Substitutions in a helical minibinder against a Gilvibacter STAS/SEC14 domain protein

We start with a 73-residue minibinder whose three helices lie against a STAS/SEC14 domain-containing protein from an unclassified Gilvibacter. All the structures and outcomes here come from computer prediction, and none from a binding experiment.

The target sequence: MYFEDSSYSDLVLKKISLPYGNFYFLENVVVTEIAQGVTFTLEKARPVIDAALEFYGPDKKLGYVSNRKNNYAVAPQDWLRFFKEREILGAIGLVAYTPIGFTNIILEKLFIRTKIQRFTNLDMAISWTSQQMRAARLIS

The starting design: MSKEDEKEVARLNKAMASGKLSKVETIESAIIINELMYKKAVEDGDESLKKAAGDQIVNLKEFLKEVKEEEAQ

A model of the two together, with the target as the first chain:
Amino acid sequence: MYFEDSSYSDLVLKKISLPYGNFYFLENVVVTEIAQGVTFTLEKARPVIDAALEFYGPDKKLGYVSNRKNNYAVAPQDWLRFFKEREILGAIGLVAYTPIGFTNIILEKLFIRTKIQRFTNLDMAISWTSQQMRAARLIS
Amino acid sequence: MSKEDEKEVARLNKAMASGKLSKVETIESAIIINELMYKKAVEDGDESLKKAAGDQIVNLKEFLKEVKEEEAQ
């Protein structure tokens, strides 16, 4: 399902709409839906990263949910740079519906040390990711 | 996509998920899957999938080169 059809659609605090995707800021999770056919790069991500830092503050770790309902490309090099250079993400929930989406998740889990969980249901991904942020705050 | 291609994608995804492949073998498998998805996109006239799969093949080939160079060091 798309995010706006989810159980969390009325909990959005800020929405950013760009030509290459929609980005939804919840309490402690950012939900990302990239547009069909896009190559999503760190350069395209920078305005959203900057908006998240401004909105949540630089010291808050966030959950990240990628709802991969659309087919798009993402270079592994870009996320390795993102996760190594910016440790703002405490947990990652990835929702895949296609063989390409599943393949990409396997690669991401192989190279990224942050907790990553695969889902086929968007509400479950948001719920799990949000819970990881609550648990991480209690430990740190 | 042919039934043979569908079985190959499923086999490769299963192999990748098994934890038994090296990093290089995993990336190589992902390239093959994207090549099959590109083929399907061409057959179906699906320009969005064609672009996504095509771009991902290029991305993965560059990444494979980097990983091989790192492992050779």

The binder's first two helices cover a largely hydrophobic target helix running from Pro99 to Phe111. Its third helix follows the target's loop from Asn71 to Ala75, reaching Gln36 and Thr39 at one end and Pro76, Gln77 and Leu80 at the other. Every substitution is in the binder, and each mutant is made from, and compared with, the best design so far, which we call the incumbent.

We begin with alanine 10 to leucine, at a first-helix position with no steady target contact. The substitution is predicted to be neutral. Leucine finds no partner either, so the starting design stays.

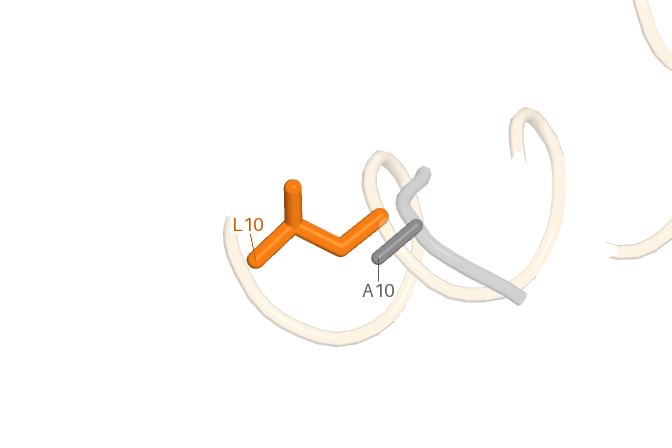
Alanine 10 to leucine, with no target residue near enough to draw; in the close-ups, old side chains are gray, new ones orange and target residues blue. In every panel, a dashed line is a polar contact in that particular model; only those that persist from model to model count as bonds in the text.

Next come threonine 26 to valine and valine 42 to isoleucine, in the second helix. Thr26 rests on the target's Leu110, while Val42 makes no lasting contact. This mutant is predicted to bind better and becomes the incumbent. Val26 touches both Leu107 and Leu110 of the target, and Ile42 stays out of the interface. Trading a hydroxyl for a methyl beside two leucines is the likely benefit, though neither substitution is tested alone.

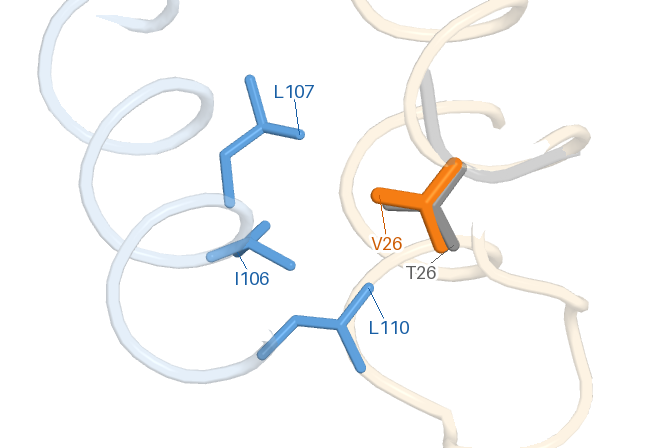
Threonine 26 to valine, with the target's Ile106, Leu107 and Leu110.

In the third helix, take lysine 51 to leucine and leucine 60 to tryptophan. Lys51 hydrogen-bonds to the backbone of the target's Gly37, and Leu60 sits against its Pro76. The calculation strongly disfavors the pair, and no reliable bound arrangement emerges. Leucine cannot make lysine's hydrogen bond, and tryptophan may be too bulky, but we have no contacts to decide between these explanations.

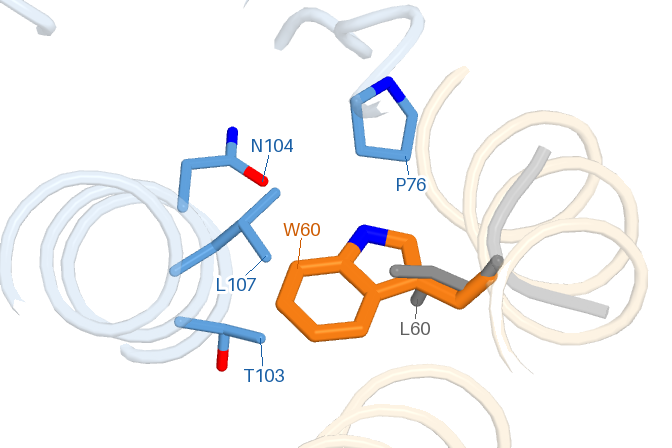
Leucine 60 to tryptophan, with the target's Pro76, Thr103, Asn104 and Leu107.

Now consider alanine 30 to leucine with glutamate 66 to threonine. Ala30 meets the target's Leu107, and Glu66 lies against its Gln77 and hydrogen-bonds to it. Predicted binding is worse. Leu30 adds the target's Thr103 and Thr66 keeps the hydrogen bond, but the binder's Val9, Met16 and Asn59 each lose some packing. The larger residue at 30 may nudge the binder out of place, despite new polar contacts along the third helix.

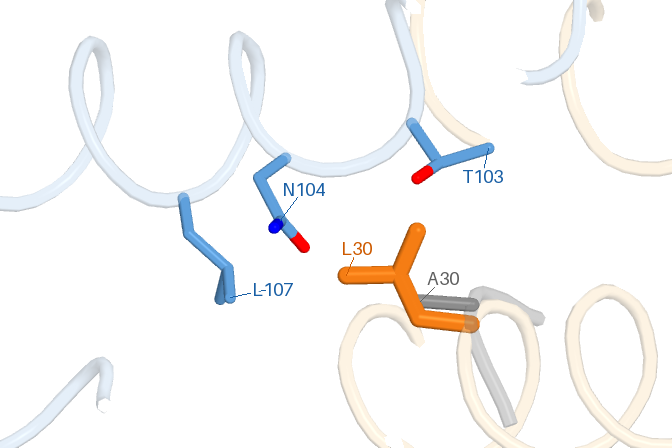
Alanine 30 to leucine, with the target's Thr103, Asn104 and Leu107.

Another mutant combines alanine 17 to asparagine and phenylalanine 63 to methionine. Ala17 only grazes the target's Ile106, whereas Phe63 nestles among its Pro76, Gln77, Leu80 and Phe111. The combination is predicted to be deleterious. Asn17 remains peripheral, and Met63 retains only Pro76 and Phe111. A flexible chain probably fills this site less well than a broad ring.

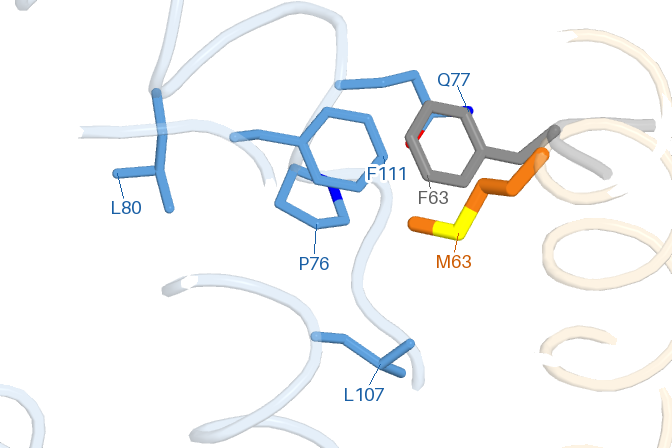
Phenylalanine 63 to methionine, with the target's Pro76, Gln77, Leu80, Leu107 and Phe111.

What about alanine 17 to leucine with glutamate 66 to aspartate? The old residues brush the target's Ile106 and bond to its Gln77, respectively. The calculation sees little difference, and the incumbent stands. Leu17 now leans on Ile106, while Asp66 keeps the hydrogen bond but loses the packing. These effects may be small, or they may cancel.

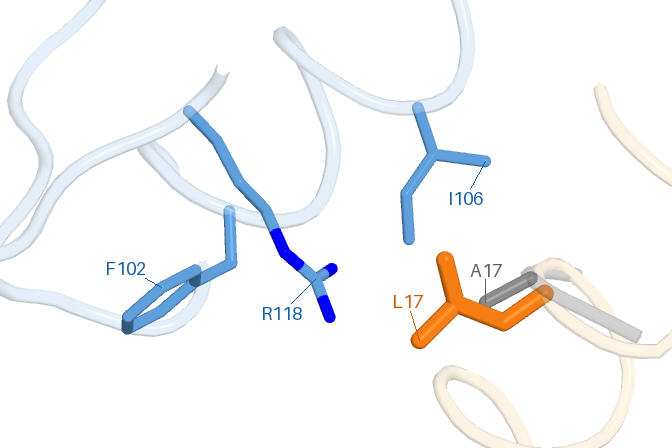
Alanine 17 to leucine, with the target's Phe102, Ile106 and Arg118.

Asparagine 13 to glutamate comes on its own. Asn13 hydrogen-bonds to the target's Thr103 and to the backbone of its Pro99. This mutant is predicted to bind far better, and we carry it forward. Glu13 gives up those bonds and lies against the target's Phe102. Meanwhile the binder's Ala30 gains Thr103, and its Ile33 and Met37 gain Pro99. The gain belongs to this substitution, perhaps because it lets the second helix settle more closely on the target.

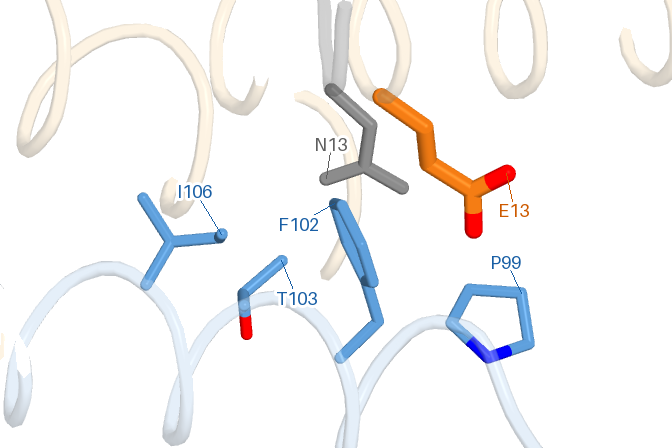
Asparagine 13 to glutamate, with the target's Pro99, Phe102, Thr103 and Ile106.

Then we have aspartate 55 to lysine, at a residue that hydrogen-bonds to the target's Thr39. The calculation disfavors it. Lys55 touches Thr39 and Ala73 without forming that bond, and the binder's Ser48 and Lys51 lose their own bonds to the target's Gln36 and Thr39. A long, positive side chain beside Lys51 seems to upset this small polar network.

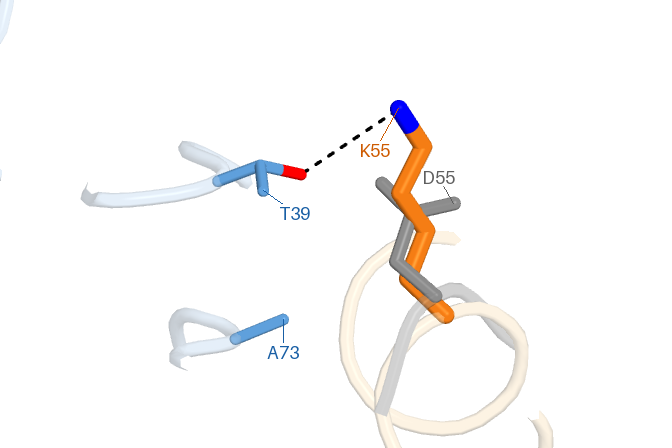
Aspartate 55 to lysine, with the target's Thr39 and Ala73.

Take methionine 16 to tyrosine together with lysine 51 to arginine. Met16 covers the target's Thr103 and Ile106, and Lys51 now bonds to its Thr39. The pair is predicted to bind much worse. Tyr16 keeps only Ile106, Arg51 switches to the backbone of the target's Gly37, and contacts fall away in the second and third helices. Either larger side chain could be disturbing the fit.

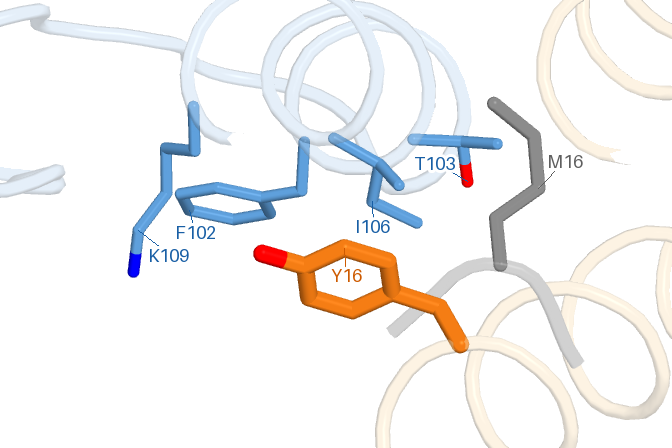
Methionine 16 to tyrosine, with the target's Phe102, Thr103, Ile106 and Lys109.

We turn to alanine 17 to glutamate and glutamate 62 to alanine. Ala17 is just within reach of the target's Phe102 and Ile106, and Glu62 skims its Gln77. The calculation favors this mutant, which becomes the incumbent. Glu17 lies on both hydrophobic residues and forms a salt bridge with the target's Arg118, while Ala62 stays marginal. Glutamate plausibly suits a spot where hydrophobic surface adjoins positive charge, although position 62 may contribute too.

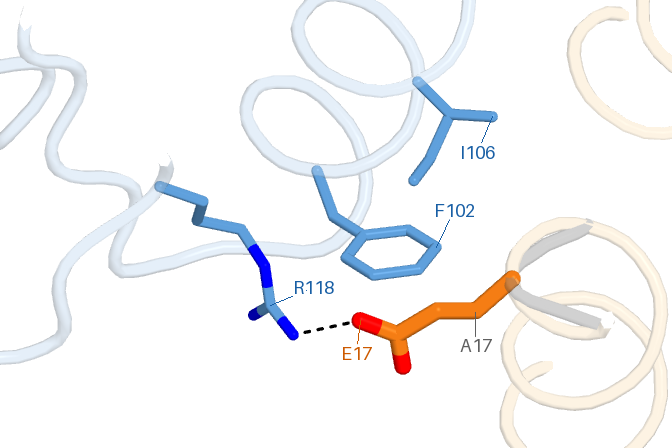
Alanine 17 to glutamate, with the target's Phe102, Ile106 and Arg118.

Now we pair valine 9 to leucine with isoleucine 32 to glutamate. Val9 touches the target's Pro99, and Ile32 has no consistent partner. Together they are predicted to be beneficial, and both are kept. Leu9 spans Pro99 and Phe102, while Glu32 remains off the interface. The binder's Met1 also settles on the target's Tyr97 and Thr98, making a backbone hydrogen bond with Tyr97, though the binder's Met16 and Glu17 lose some packing. Leucine's extra reach may help anchor the amino terminus.

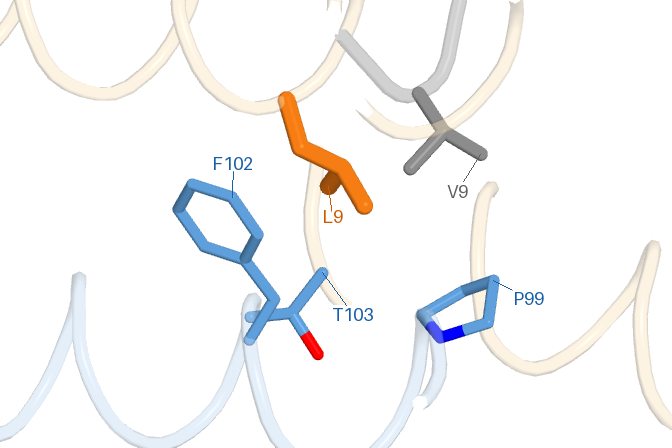
Valine 9 to leucine, with the old binder laid onto the new pose and the target's Pro99, Phe102 and Thr103.

Nearby are glutamate 6 to arginine and lysine 7 to arginine. Glu6 hardly reaches the target's Phe102 and Thr120, and Lys7 holds no steady contact. The predicted effect is neutral, so neither is adopted. Arg7 finds no partner, and Arg6 comes close to the target's Arg118. That like charge appears tolerable at the edge of the interface.

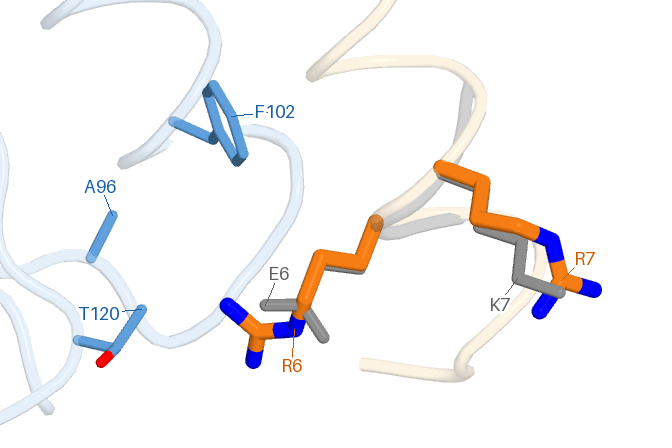
Glutamate 6 to arginine and lysine 7 to arginine, with the target's Ala96, Phe102 and Thr120.

Back in the third helix, we have serine 48 to glycine and asparagine 59 to aspartate. Ser48 lightly touches the target's Gln36 and Gly37, and Asn59 rests on its Ala75. This mutant is predicted to bind worse. Both positions keep their contacts, yet the binder's distant Met1 lets go of Tyr97 and Thr98. Glycine could loosen the helix, or the new charge could be unwelcome; the local contacts do not explain the result.

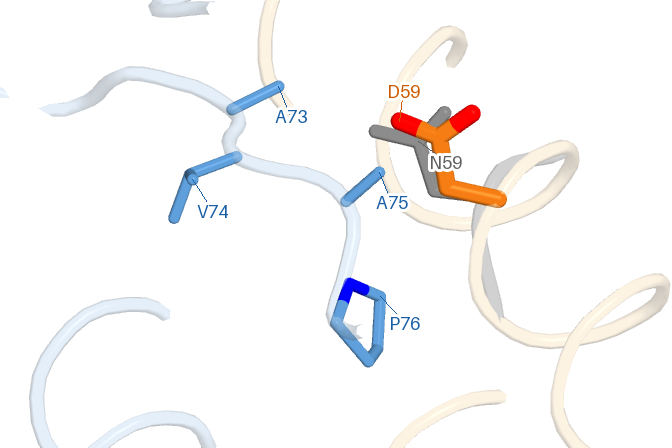
Asparagine 59 to aspartate, with the target's Ala73, Val74, Ala75 and Pro76.

Consider glutamate 13 to aspartate with leucine 49 to alanine. In the incumbent, Glu13 lies on the target's Phe102 and Ile106 and makes salt bridges with its Lys109 and Arg118. Leu49 sits against the target's Asn71. The pair is predicted to be highly deleterious, leaving no trustworthy model of the complex. Aspartate keeps the charge but may lack the reach, and alanine removes most of a packing side chain, so either could be responsible.

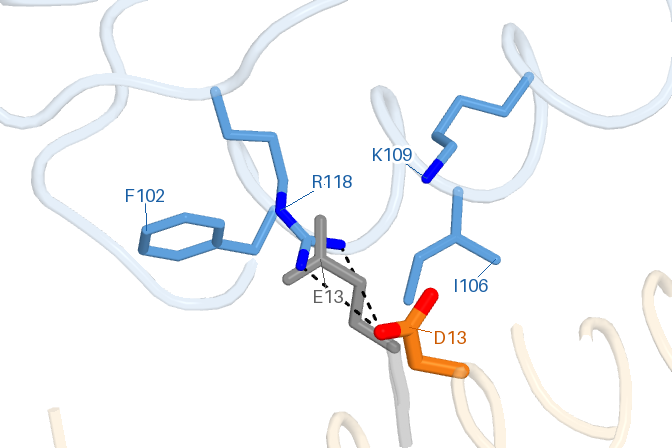
Glutamate 13 to aspartate, with the target's Phe102, Ile106, Lys109 and Arg118.

Next are lysine 23 to tyrosine and phenylalanine 63 to tryptophan. Lys23 stretches across the target's Leu110 and Phe111, and Phe63 occupies the neighboring site between Pro76, Gln77, Leu80 and Phe111. Predicted binding is far worse. Tyr23 loses Leu110, Trp63 exchanges Phe111 for Leu107, and the binder's Met1 loses its hold on Tyr97 and Thr98. The two larger side chains may crowd this end of the interface.

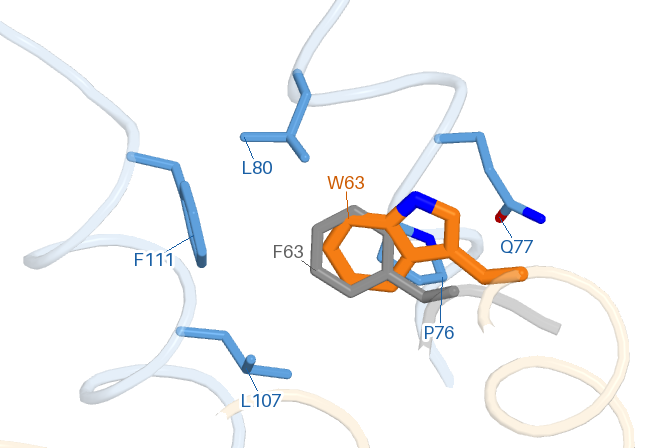
Phenylalanine 63 to tryptophan, with the target's Pro76, Gln77, Leu80, Leu107 and Phe111.

A further mutant carries glutamate 6 to isoleucine and phenylalanine 63 to isoleucine. Glu6 sits at the fringe of the target's Phe102 and Thr120, and Phe63 is in its usual site beside Pro76 and Phe111. The calculation disfavors this one by a wide margin. Ile6 stays at the fringe, while Ile63 loses all the ring's partners and touches the target's Trp79 instead. Taken with methionine and tryptophan, this suggests that shape matters at 63 as well as hydrophobicity, although each replacement comes with a second substitution.

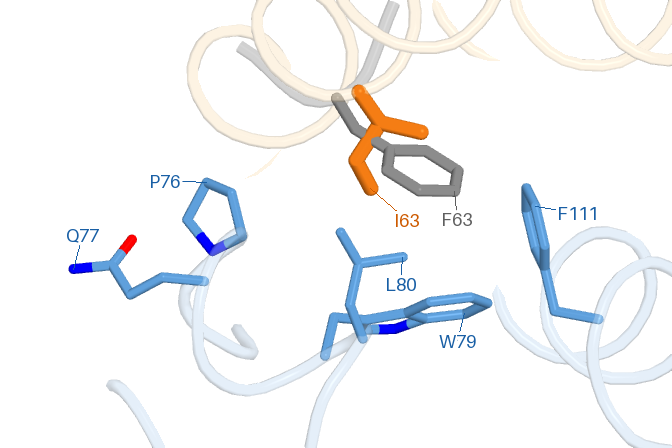
Phenylalanine 63 to isoleucine, with the target's Pro76, Gln77, Trp79, Leu80 and Phe111.

Now take glutamate 13 to arginine and methionine 16 to glutamine. Glu13 has its packing and its salt bridges to the target's Lys109 and Arg118, and Met16 lies on the target's Ile106 and Leu110. The mutant is predicted to bind worse. Arg13 keeps only Phe102, Gln16 trades Leu110 for packing and a hydrogen bond with Thr103, and the binder's Met1 comes away from Tyr97 and Thr98. Reversing the charge beside a positive patch is a likely cost, as is weakening the hydrophobic cover at 16.

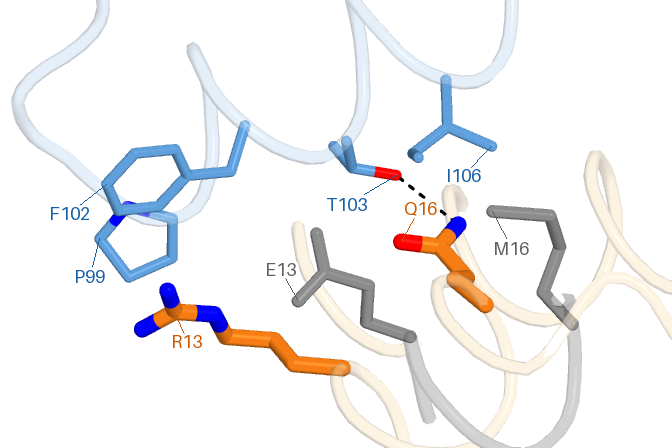
Glutamate 13 to arginine and methionine 16 to glutamine, with the old binder laid onto the new pose and the target's Pro99, Phe102, Thr103 and Ile106.

We also have aspartate 55 to serine with alanine 62 to isoleucine. Asp55 bonds to the target's Thr39, and Ala62 only brushes its Gln77. The calculation rates this about level with the incumbent, which stays. Ser55 preserves the hydrogen bond, although the binder's Lys51 loses its own, and Ile62 remains peripheral. Compared with the lysine result, this suggests that 55 needs a short hydrogen-bonding group more than a negative charge.

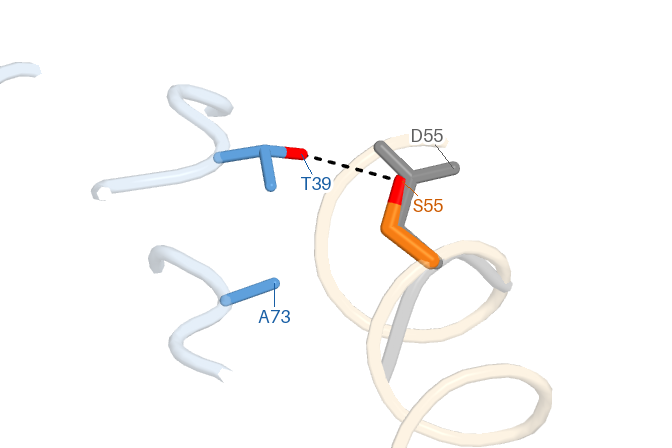
Aspartate 55 to serine, with the target's Thr39 and Ala73.

The best design overall carries Leu9, Glu13, Glu17, Val26, Glu32, Ile42 and Ala62. It is predicted to bind far better than the starting design, and its interface is modelled with confidence.

Its sequence: MSKEDEKELARLEKAMESGKLSKVEVIESAIEINELMYKKAIEDGDESLKKAAGDQIVNLKAFLKEVKEEEAQ

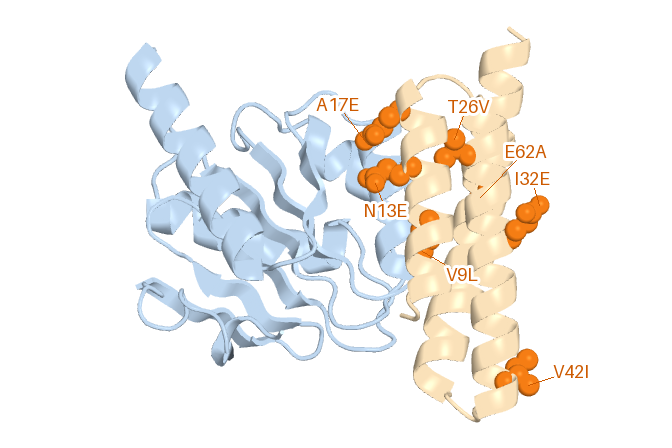
The whole final complex, with the target pale blue, the binder pale orange and side chains that differ from the start as orange spheres.

So what does this target want? The predictions favor hydrophobic cover along its helix from Pro99 to Phe111, supplied by the binder's Leu9, Met16, Val26, Ile27, Ala30, Ile33 and Met37 and the aliphatic part of Lys23, with Met1 reaching the target's Tyr97. They favor glutamate at binder position 13, the clearest single gain, and probably at 17, where a long acidic side chain can reach the target's Lys109 or Arg118.

In the binder's third helix, the predictions favor keeping Phe63 between the target's Pro76, Leu80 and Phe111, with Leu60 beside it and Leu49 on the target's Asn71. They favor Lys51 and a short hydrogen-bonding residue at 55 facing the target's Thr39. Gln56, never varied, bonds to the target's Val74 backbone and Asn104.

The things to avoid, by these calculations, are lysine at binder position 55 and, on the weaker evidence of paired substitutions, a shorter or positive residue at 13, replacements for Phe63, and extra bulk at 16, 23, 30 or 60. Peripheral positions such as 7, 10 and 62 appear to leave much more freedom.